Designing a minibinder against a Nocardia recombinase domain

An aspartate on a short loop, set among arginines and lysines, was the landmark of this site. The target was a resolvase/invertase-type recombinase catalytic domain-containing protein from Nocardia terpenica, and the binder was a helical protein of 65 residues.

Target sequence: MKGKAIGYLNRELCTSGAQQDAQEHQMLEVAGQKAVDLVKIFAPSSCAMKIIDDPIRRLKIVAERRGATTVIVPSRRHLDRREAEVTQHYTLIEAAPDGGGGPVMWPIGSSIADFHRRPCAEIVT

Starting binder: MSPEERLVAAIVRLKGFVKKRFSSAAYYEFEDQNFDLFEQDDMTYDVLKAILDNLIEFIKRKLAA

Backbone model:
Amino acid sequence: MKGKAIGYLNRELCTSGAQQDAQEHQMLEVAGQKAVDLVKIFAPSSCAMKIIDDPIRRLKIVAERRGATTVIVPSRRHLDRREAEVTQHYTLIEAAPDGGGGPVMWPIGSSIADFHRRPCAEIVT
Amino acid sequence: MSPEERLVAAIVRLKGFVKKRFSSAAYYEFEDQNFDLFEQDDMTYDVLKAILDNLIEFIKRKLAA
């Protein structure tokens, strides 16, 4: 039985609907490569972001209700330096990290120090 | 200002009121009670109106307690 994943995407970081579509497809492709079932992409609009008090807290609730153990983002920029709050309970995958080099997986327990020491993290197999 | 933008502004203002008058935890309670509305990626007029109406009723209940 495959583990489940939630995608997270901050639409304000997308320059167009086409870029958003491309990033969502990259997340779906990586989910297939990592053998996880991407069951939902949570992509709040700028309006939704104003209304939601804490989008990372909301992401965790969405993940919990969907039974997900993995979060997939285009890059950790979408988490606004709150990556460790996600990796506290979830595996984190960057489908297209800013430094290039392909997808990057951050295991549960990855810390703030880990993210700062490896700004261009390598693929973990 | 579009009708949707007016609704967002009203919700943001009432969110601030809840957080100051009660707590951030109170607003989290409201969000959790309305999970389906907040899970919507597209904030249509009808979704925003439902959120605003429910937030007004939530505040009334909190003030009456």

All structures and all shifts in binding described here came from computation, and none was measured.

That aspartate, target D53, lay between a helix ending in K50 and I51 and another carrying R57, R58, R65 and R66. The binder met this surface with its first three helices and the loop after them. Each step was compared with the baseline, the best design up to that point. Residues belong to the binder unless assigned to the target.

The first step combined D42E and I51D. Loop residue D42 had only grazed target R11, and the binder's I51, in helix 4, had only grazed the target's own I51. The modelled interface deteriorated. E42 formed a salt bridge with target R11, but D51 found no lasting partner. Putting a charge in place of a hydrophobic helix residue may have cost more than the bridge returned.

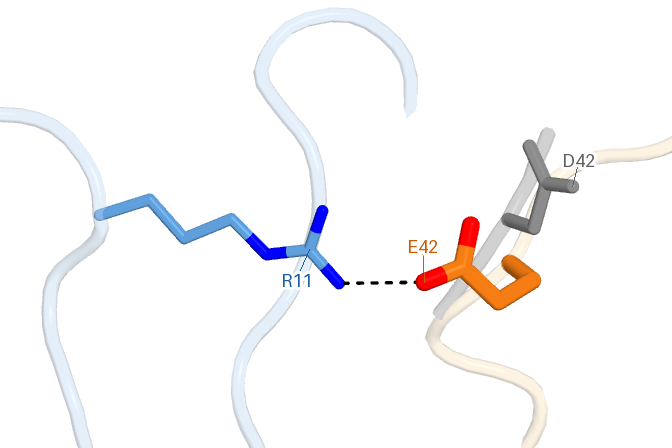
D42E near target R11, with the old side chain in gray, the new one in orange and target residues in blue. These views use one predicted model apiece and draw its polar contacts as dashes; only those that persist from model to model count as bonds in the text.

Next came D32E with E39F. D32, in helix 2, had paired with target R57 and R58, while E39, in helix 3, had rested on target K40 and paired with target R66. Predicted affinity was lower. E32 switched to target R65, and F39 lay against target K40 and V62. The added hydrophobic contact apparently did not make up for the original charge pairs.

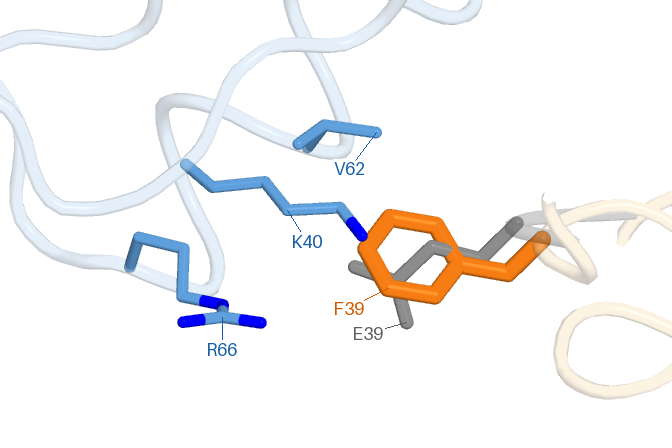
E39F with target K40, V62 and R66.

V12A and D32S shortened the helix 1 valine lying on target K50 and removed the carboxylate facing target R57 and R58. Together they lowered predicted affinity. A12 hardly reached the lysine, S32 held no stable contact, and E31 lost its salt bridge to target R58. Either poorer packing or weaker charge pairing could have been responsible.

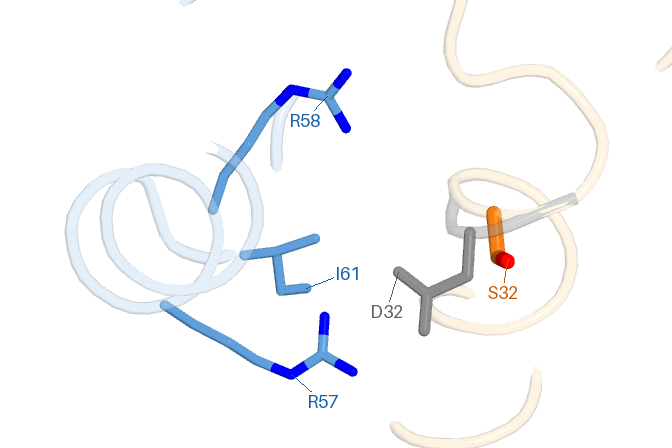
D32S with target R57, R58 and I61.

K15Q replaced a helix 1 lysine that had hydrogen-bonded to the backbone of target K50. The modelled interface deteriorated sharply. Q15 bonded to the backbone of target I51 instead, and V8, V12 and K19 lost their packing on target C47, K50 and D53, respectively. A positive charge probably suited this spot, where a target helix ended close to an aspartate, better than a neutral amide did.

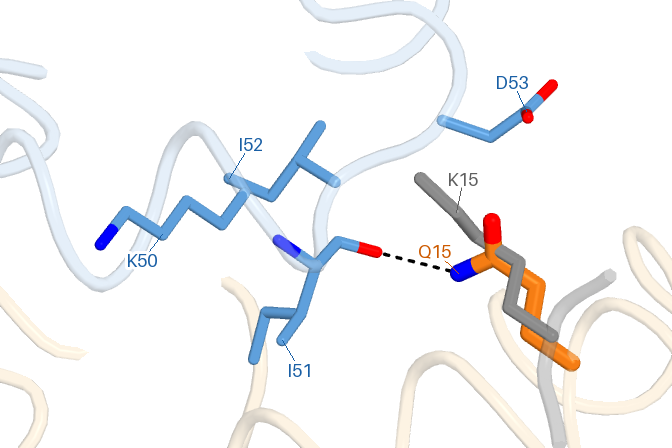
K15Q beside target K50, I51, I52 and D53.

Y28L exchanged a helix 2 tyrosine that had lain against target D53 and R57. Predicted affinity was essentially unchanged, and the baseline stood. L28 kept the contact with the arginine alone, suggesting that neither the ring nor its hydroxyl was needed.

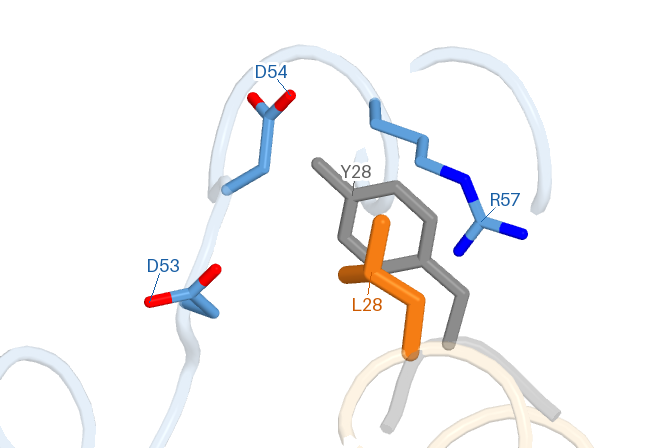
Y28L with target D53, D54 and R57.

In helix 1, I11L altered a side chain resting on target I51. The modelled interface held level, and the change was not kept. Leucine covered the same residue, as might be expected of a similarly sized hydrophobic group.

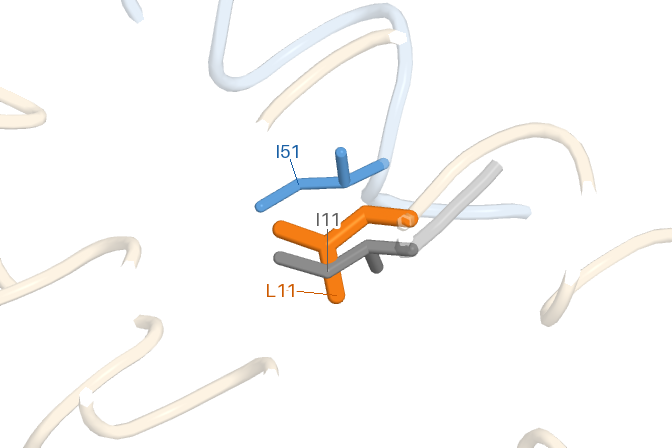
I11L opposite target I51.

E31D took one methylene from a helix 2 glutamate that had hydrogen-bonded to the backbone of target D53 and formed salt bridges with target R57 and R58. Predicted affinity was much lower. D31 only brushed target R58, and D32 also lost its bridge to that arginine. Since the charge was the same, reach was the likely issue: aspartate seemed too short to engage the backbone and the arginines.

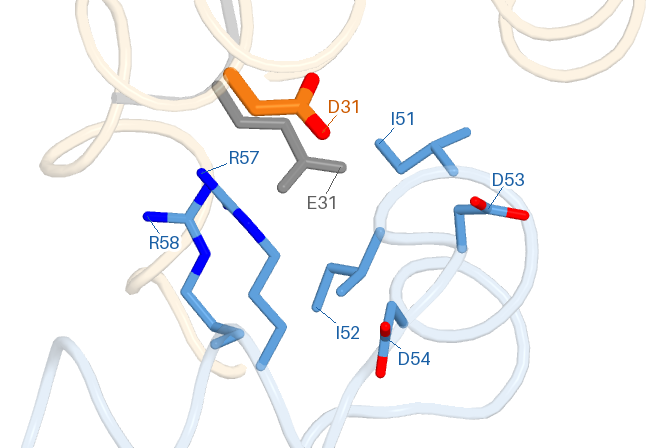
E31D with target D53, R57, R58 and their neighbours.

Y27A removed a helix 2 ring that had lain on target D53, its hydroxyl bonded to the backbone of target I51. The modelled interface deteriorated. A27 scarcely reached the aspartate, and E31 now sat close to that like charge. Lost coverage of the target loop was a plausible cause, though the hydrogen bond had gone too.

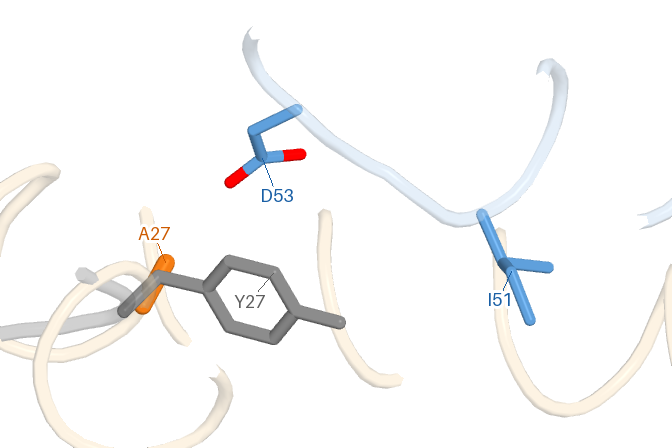
Y27A with target I51 and D53.

In helix 3, F35V replaced a phenylalanine spread across target I61, V62 and R65. The modelled interface improved, and this design became the baseline. V35 touched only target R65, but D36 and E39 gained salt bridges to that arginine, and E39 settled against target V62. The rearrangement may have helped, although the contacts did not establish the cause.

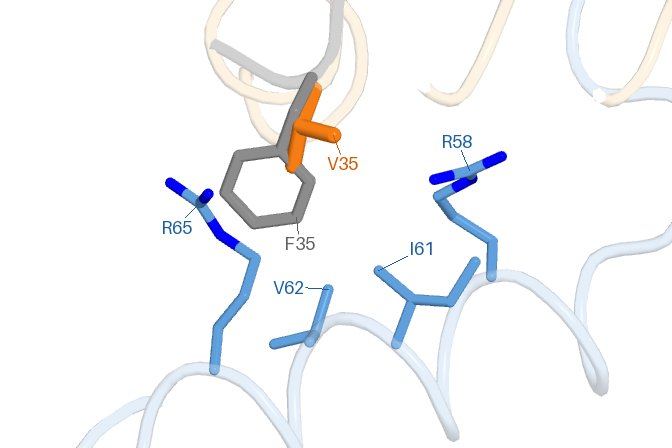
F35V with target R58, I61, V62 and R65.

Y28L was then tried again, together with D41N. Y28 had been touching target D53, D54 and R57. Loop residue D41 had packed on target A43, bonded to its backbone, and used its own backbone to bond with target R11 and S45. Predicted affinity was higher, and both changes were carried forward.

L28 again touched only target R57. N41 kept the links to target A43 and S45, lost the one to target R11, and added a hydrogen bond to the backbone of target I41 and packing on target F42. Because Y28L alone had been neutral on the earlier baseline, D41N was the likelier contributor. An amide can donate a hydrogen bond to a backbone carbonyl, which a carboxylate cannot.

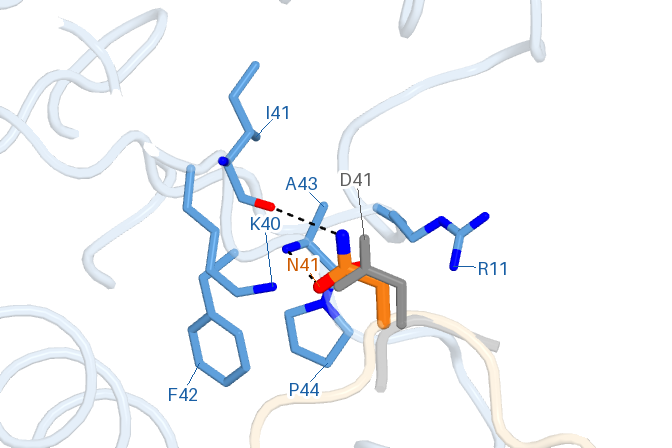
D41N with target R11 and the stretch from K40 to P44.

Y27R and E39S followed, replacing the tyrosine at target I51 and D53 and the glutamate now paired with target R65 and R66. The modelled interface deteriorated markedly. R27 made a salt bridge with target D53 but no bond to the target I51 backbone, and K15 lost its hold on target K50 and its packing on target D53. S39 retained only a backbone hydrogen bond to target K40. Crowding of positive charges at the aspartate and loss of the arginine pairing could both have contributed.

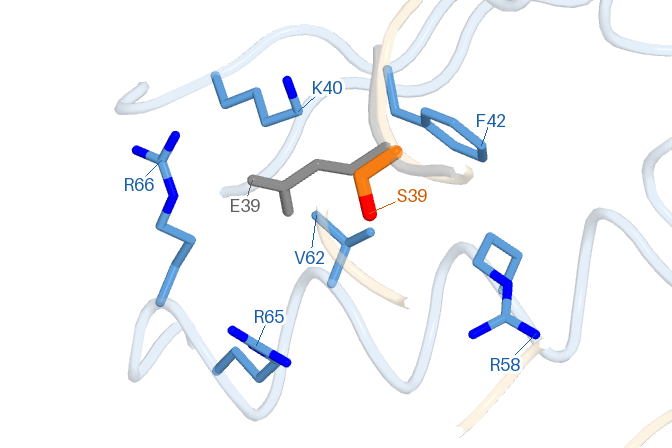
E39S with target K40, R65, R66 and nearby residues.

V35E and N41E put glutamates in place of the valine on target R65 and the asparagine bound along target I41 to S45. Predicted affinity fell. E35 gained a salt bridge to target R65, whereas E41 lost the asparagine's contacts, made only a backbone bond to target R11, and approached the like charge of target E24. That pointed to position 41, though neither change was tested alone.

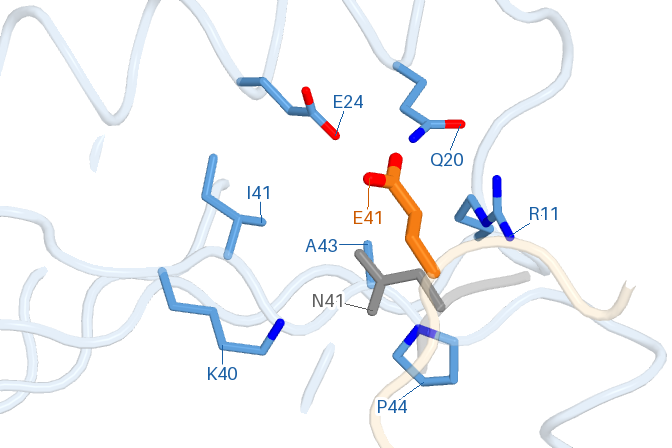
N41E with target R11, E24, I41, A43 and their neighbours.

L28F restored a ring where leucine had touched target R57. There was no appreciable shift in predicted affinity, so leucine stayed. F28 spread over target D53, D54 and R57, and this broader contact evidently added little.

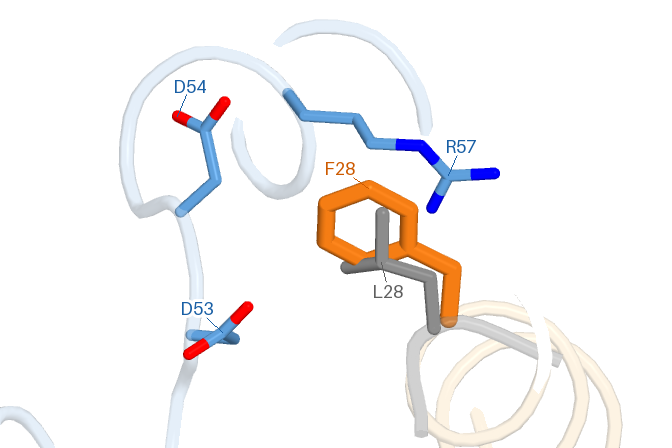
L28F with target D53, D54 and R57.

F38M replaced the helix 3 phenylalanine resting on target I51. The modelled interface was about as good as before, and the baseline was retained. Methionine packed on the same isoleucine, so a long nonpolar side chain seemed able to stand in for the ring.

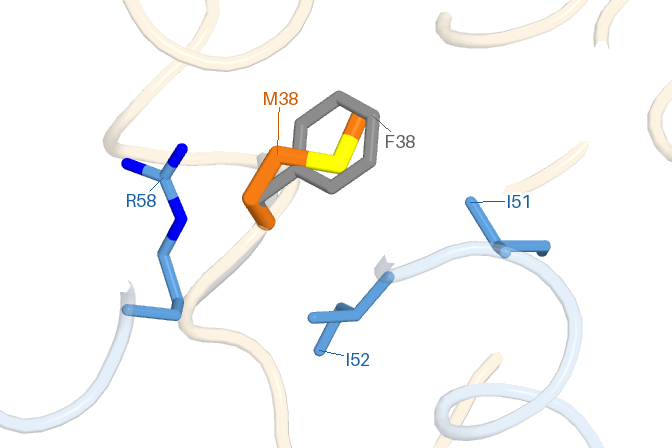
F38M with target I51, I52 and R58.

S24Y and N41W enlarged a helix 2 serine that had just brushed target D53 and the loop asparagine that followed the target backbone. Predicted affinity dropped steeply. Y24 packed on target D53 and hydrogen-bonded to it, while K19 lost its packing there. W41 gave up the asparagine's network for a backbone bond to target R11, and D42 lost its salt bridge to that arginine. Tryptophan was probably too bulky here, though the tyrosine may have shared the blame.

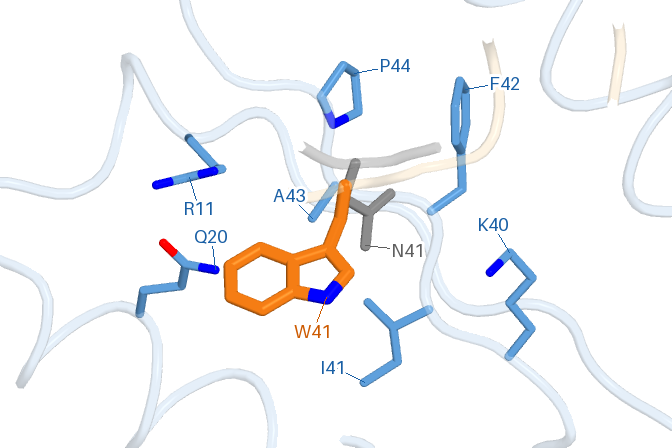
N41W with target R11, Q20 and the stretch from K40 to P44.

K15E came paired with F38R. K15 had bonded to the target K50 backbone and by now also formed a salt bridge with target D53, while F38 had covered target I51. The modelled interface deteriorated severely. E15 made only glancing contact with target I51, and the neighbouring helix 1 packing loosened much as it had with K15Q. R38 bonded to the target I51 backbone but lay against target R58. Each change seemed to bring a charge toward its own kind.

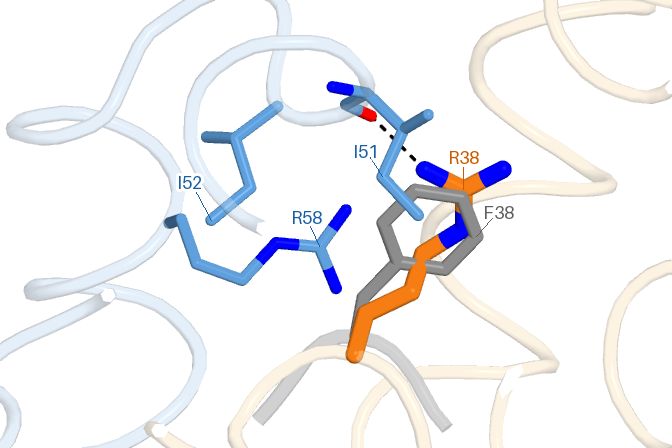
F38R with target I51, I52 and R58.

Y27F removed just the hydroxyl from the tyrosine that packed on target D53 and bonded to the target I51 backbone. Predicted affinity stayed about level, and tyrosine was kept. F27 still covered the aspartate, and K15 picked up a bond to the target I51 backbone. Set beside Y27A, this suggested that the ring mattered more than the hydroxyl.

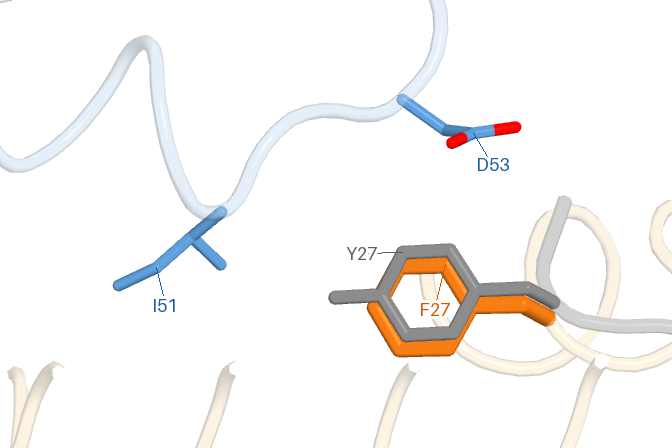
Y27F with target I51 and D53.

F38L and E39A trimmed the phenylalanine on target I51 and the glutamate paired with target R65 and R66. The result was lower predicted affinity. L38 only skimmed target F42, I51 and I52, A39 kept just the backbone bond to target K40, and N41 lost part of its hold on target F42 and S45. Looser packing and the missing charge were both plausible causes.

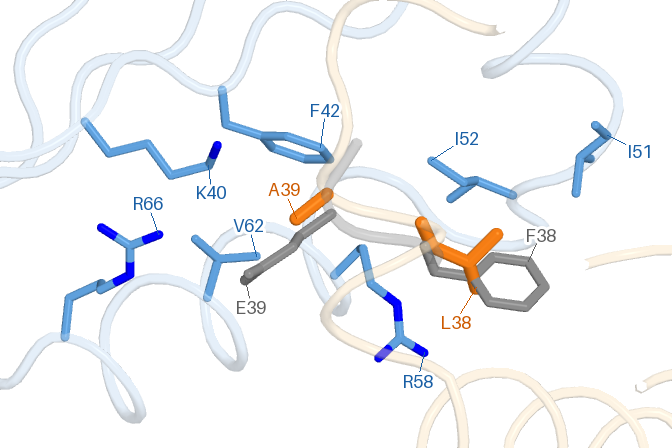
F38L and E39A with target K40, F42, I51, I52 and R66 among others.

V35W put a large ring in place of the valine touching target R65. The modelled interface neither improved nor deteriorated noticeably, and valine remained. W35 packed on the same arginine, while E39 lost its salt bridge to it. Neither small size nor that bridge, then, readily explained the earlier gain from F35V.

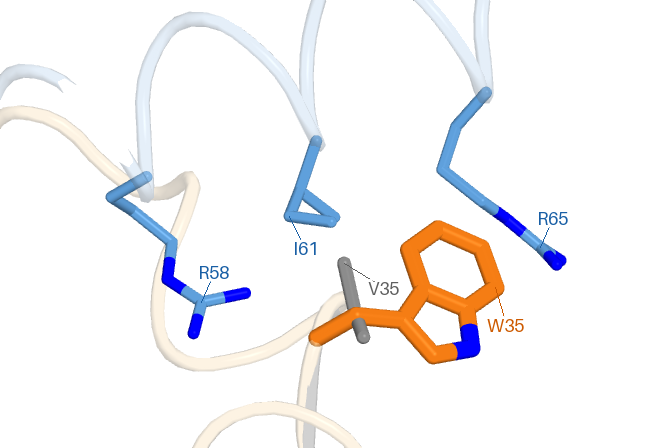
V35W with target R58, I61 and R65.

The best design overall was the baseline carrying Y28L, F35V and D41N. Its predicted affinity was far higher than that of the starting binder, and its interface was modelled with confidence.

Final binder: MSPEERLVAAIVRLKGFVKKRFSSAAYLEFEDQNVDLFEQNDMTYDVLKAILDNLIEFIKRKLAA

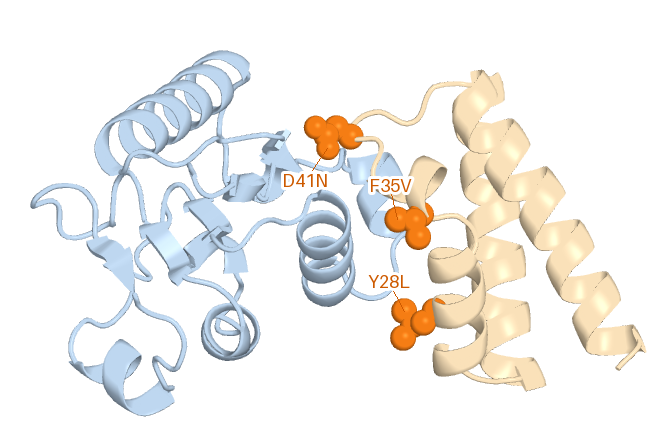
The final complex, with the target in pale blue, the binder in pale orange and side chains differing from the start as orange spheres.

Taken together, the predictions favored a binder that gripped the target's K50 to R58 segment with lysine at position 15, a full-length glutamate at 31 and an aromatic ring at 27. They favored nonpolar cover for target I51, with isoleucine or leucine at 11 and phenylalanine or methionine at 38. Along the strand at target I41 and the loop beyond, they preferred a compact amide, asparagine, at 41. D32 and E39 appeared to suit the target's arginines, though that evidence came only from paired changes. Position 28 tolerated leucine or a ring, and at 35 valine and tryptophan were comparable, with valine preferred to phenylalanine.

The predictions argued most clearly against removing the positive charge at 15, shortening 31 or stripping the ring from 27. With less certainty, they disfavored glutamate or tryptophan at 41, arginine at 27 or 38, and aspartate at binder position 51. A new salt bridge did not rescue designs that gave up these existing contacts.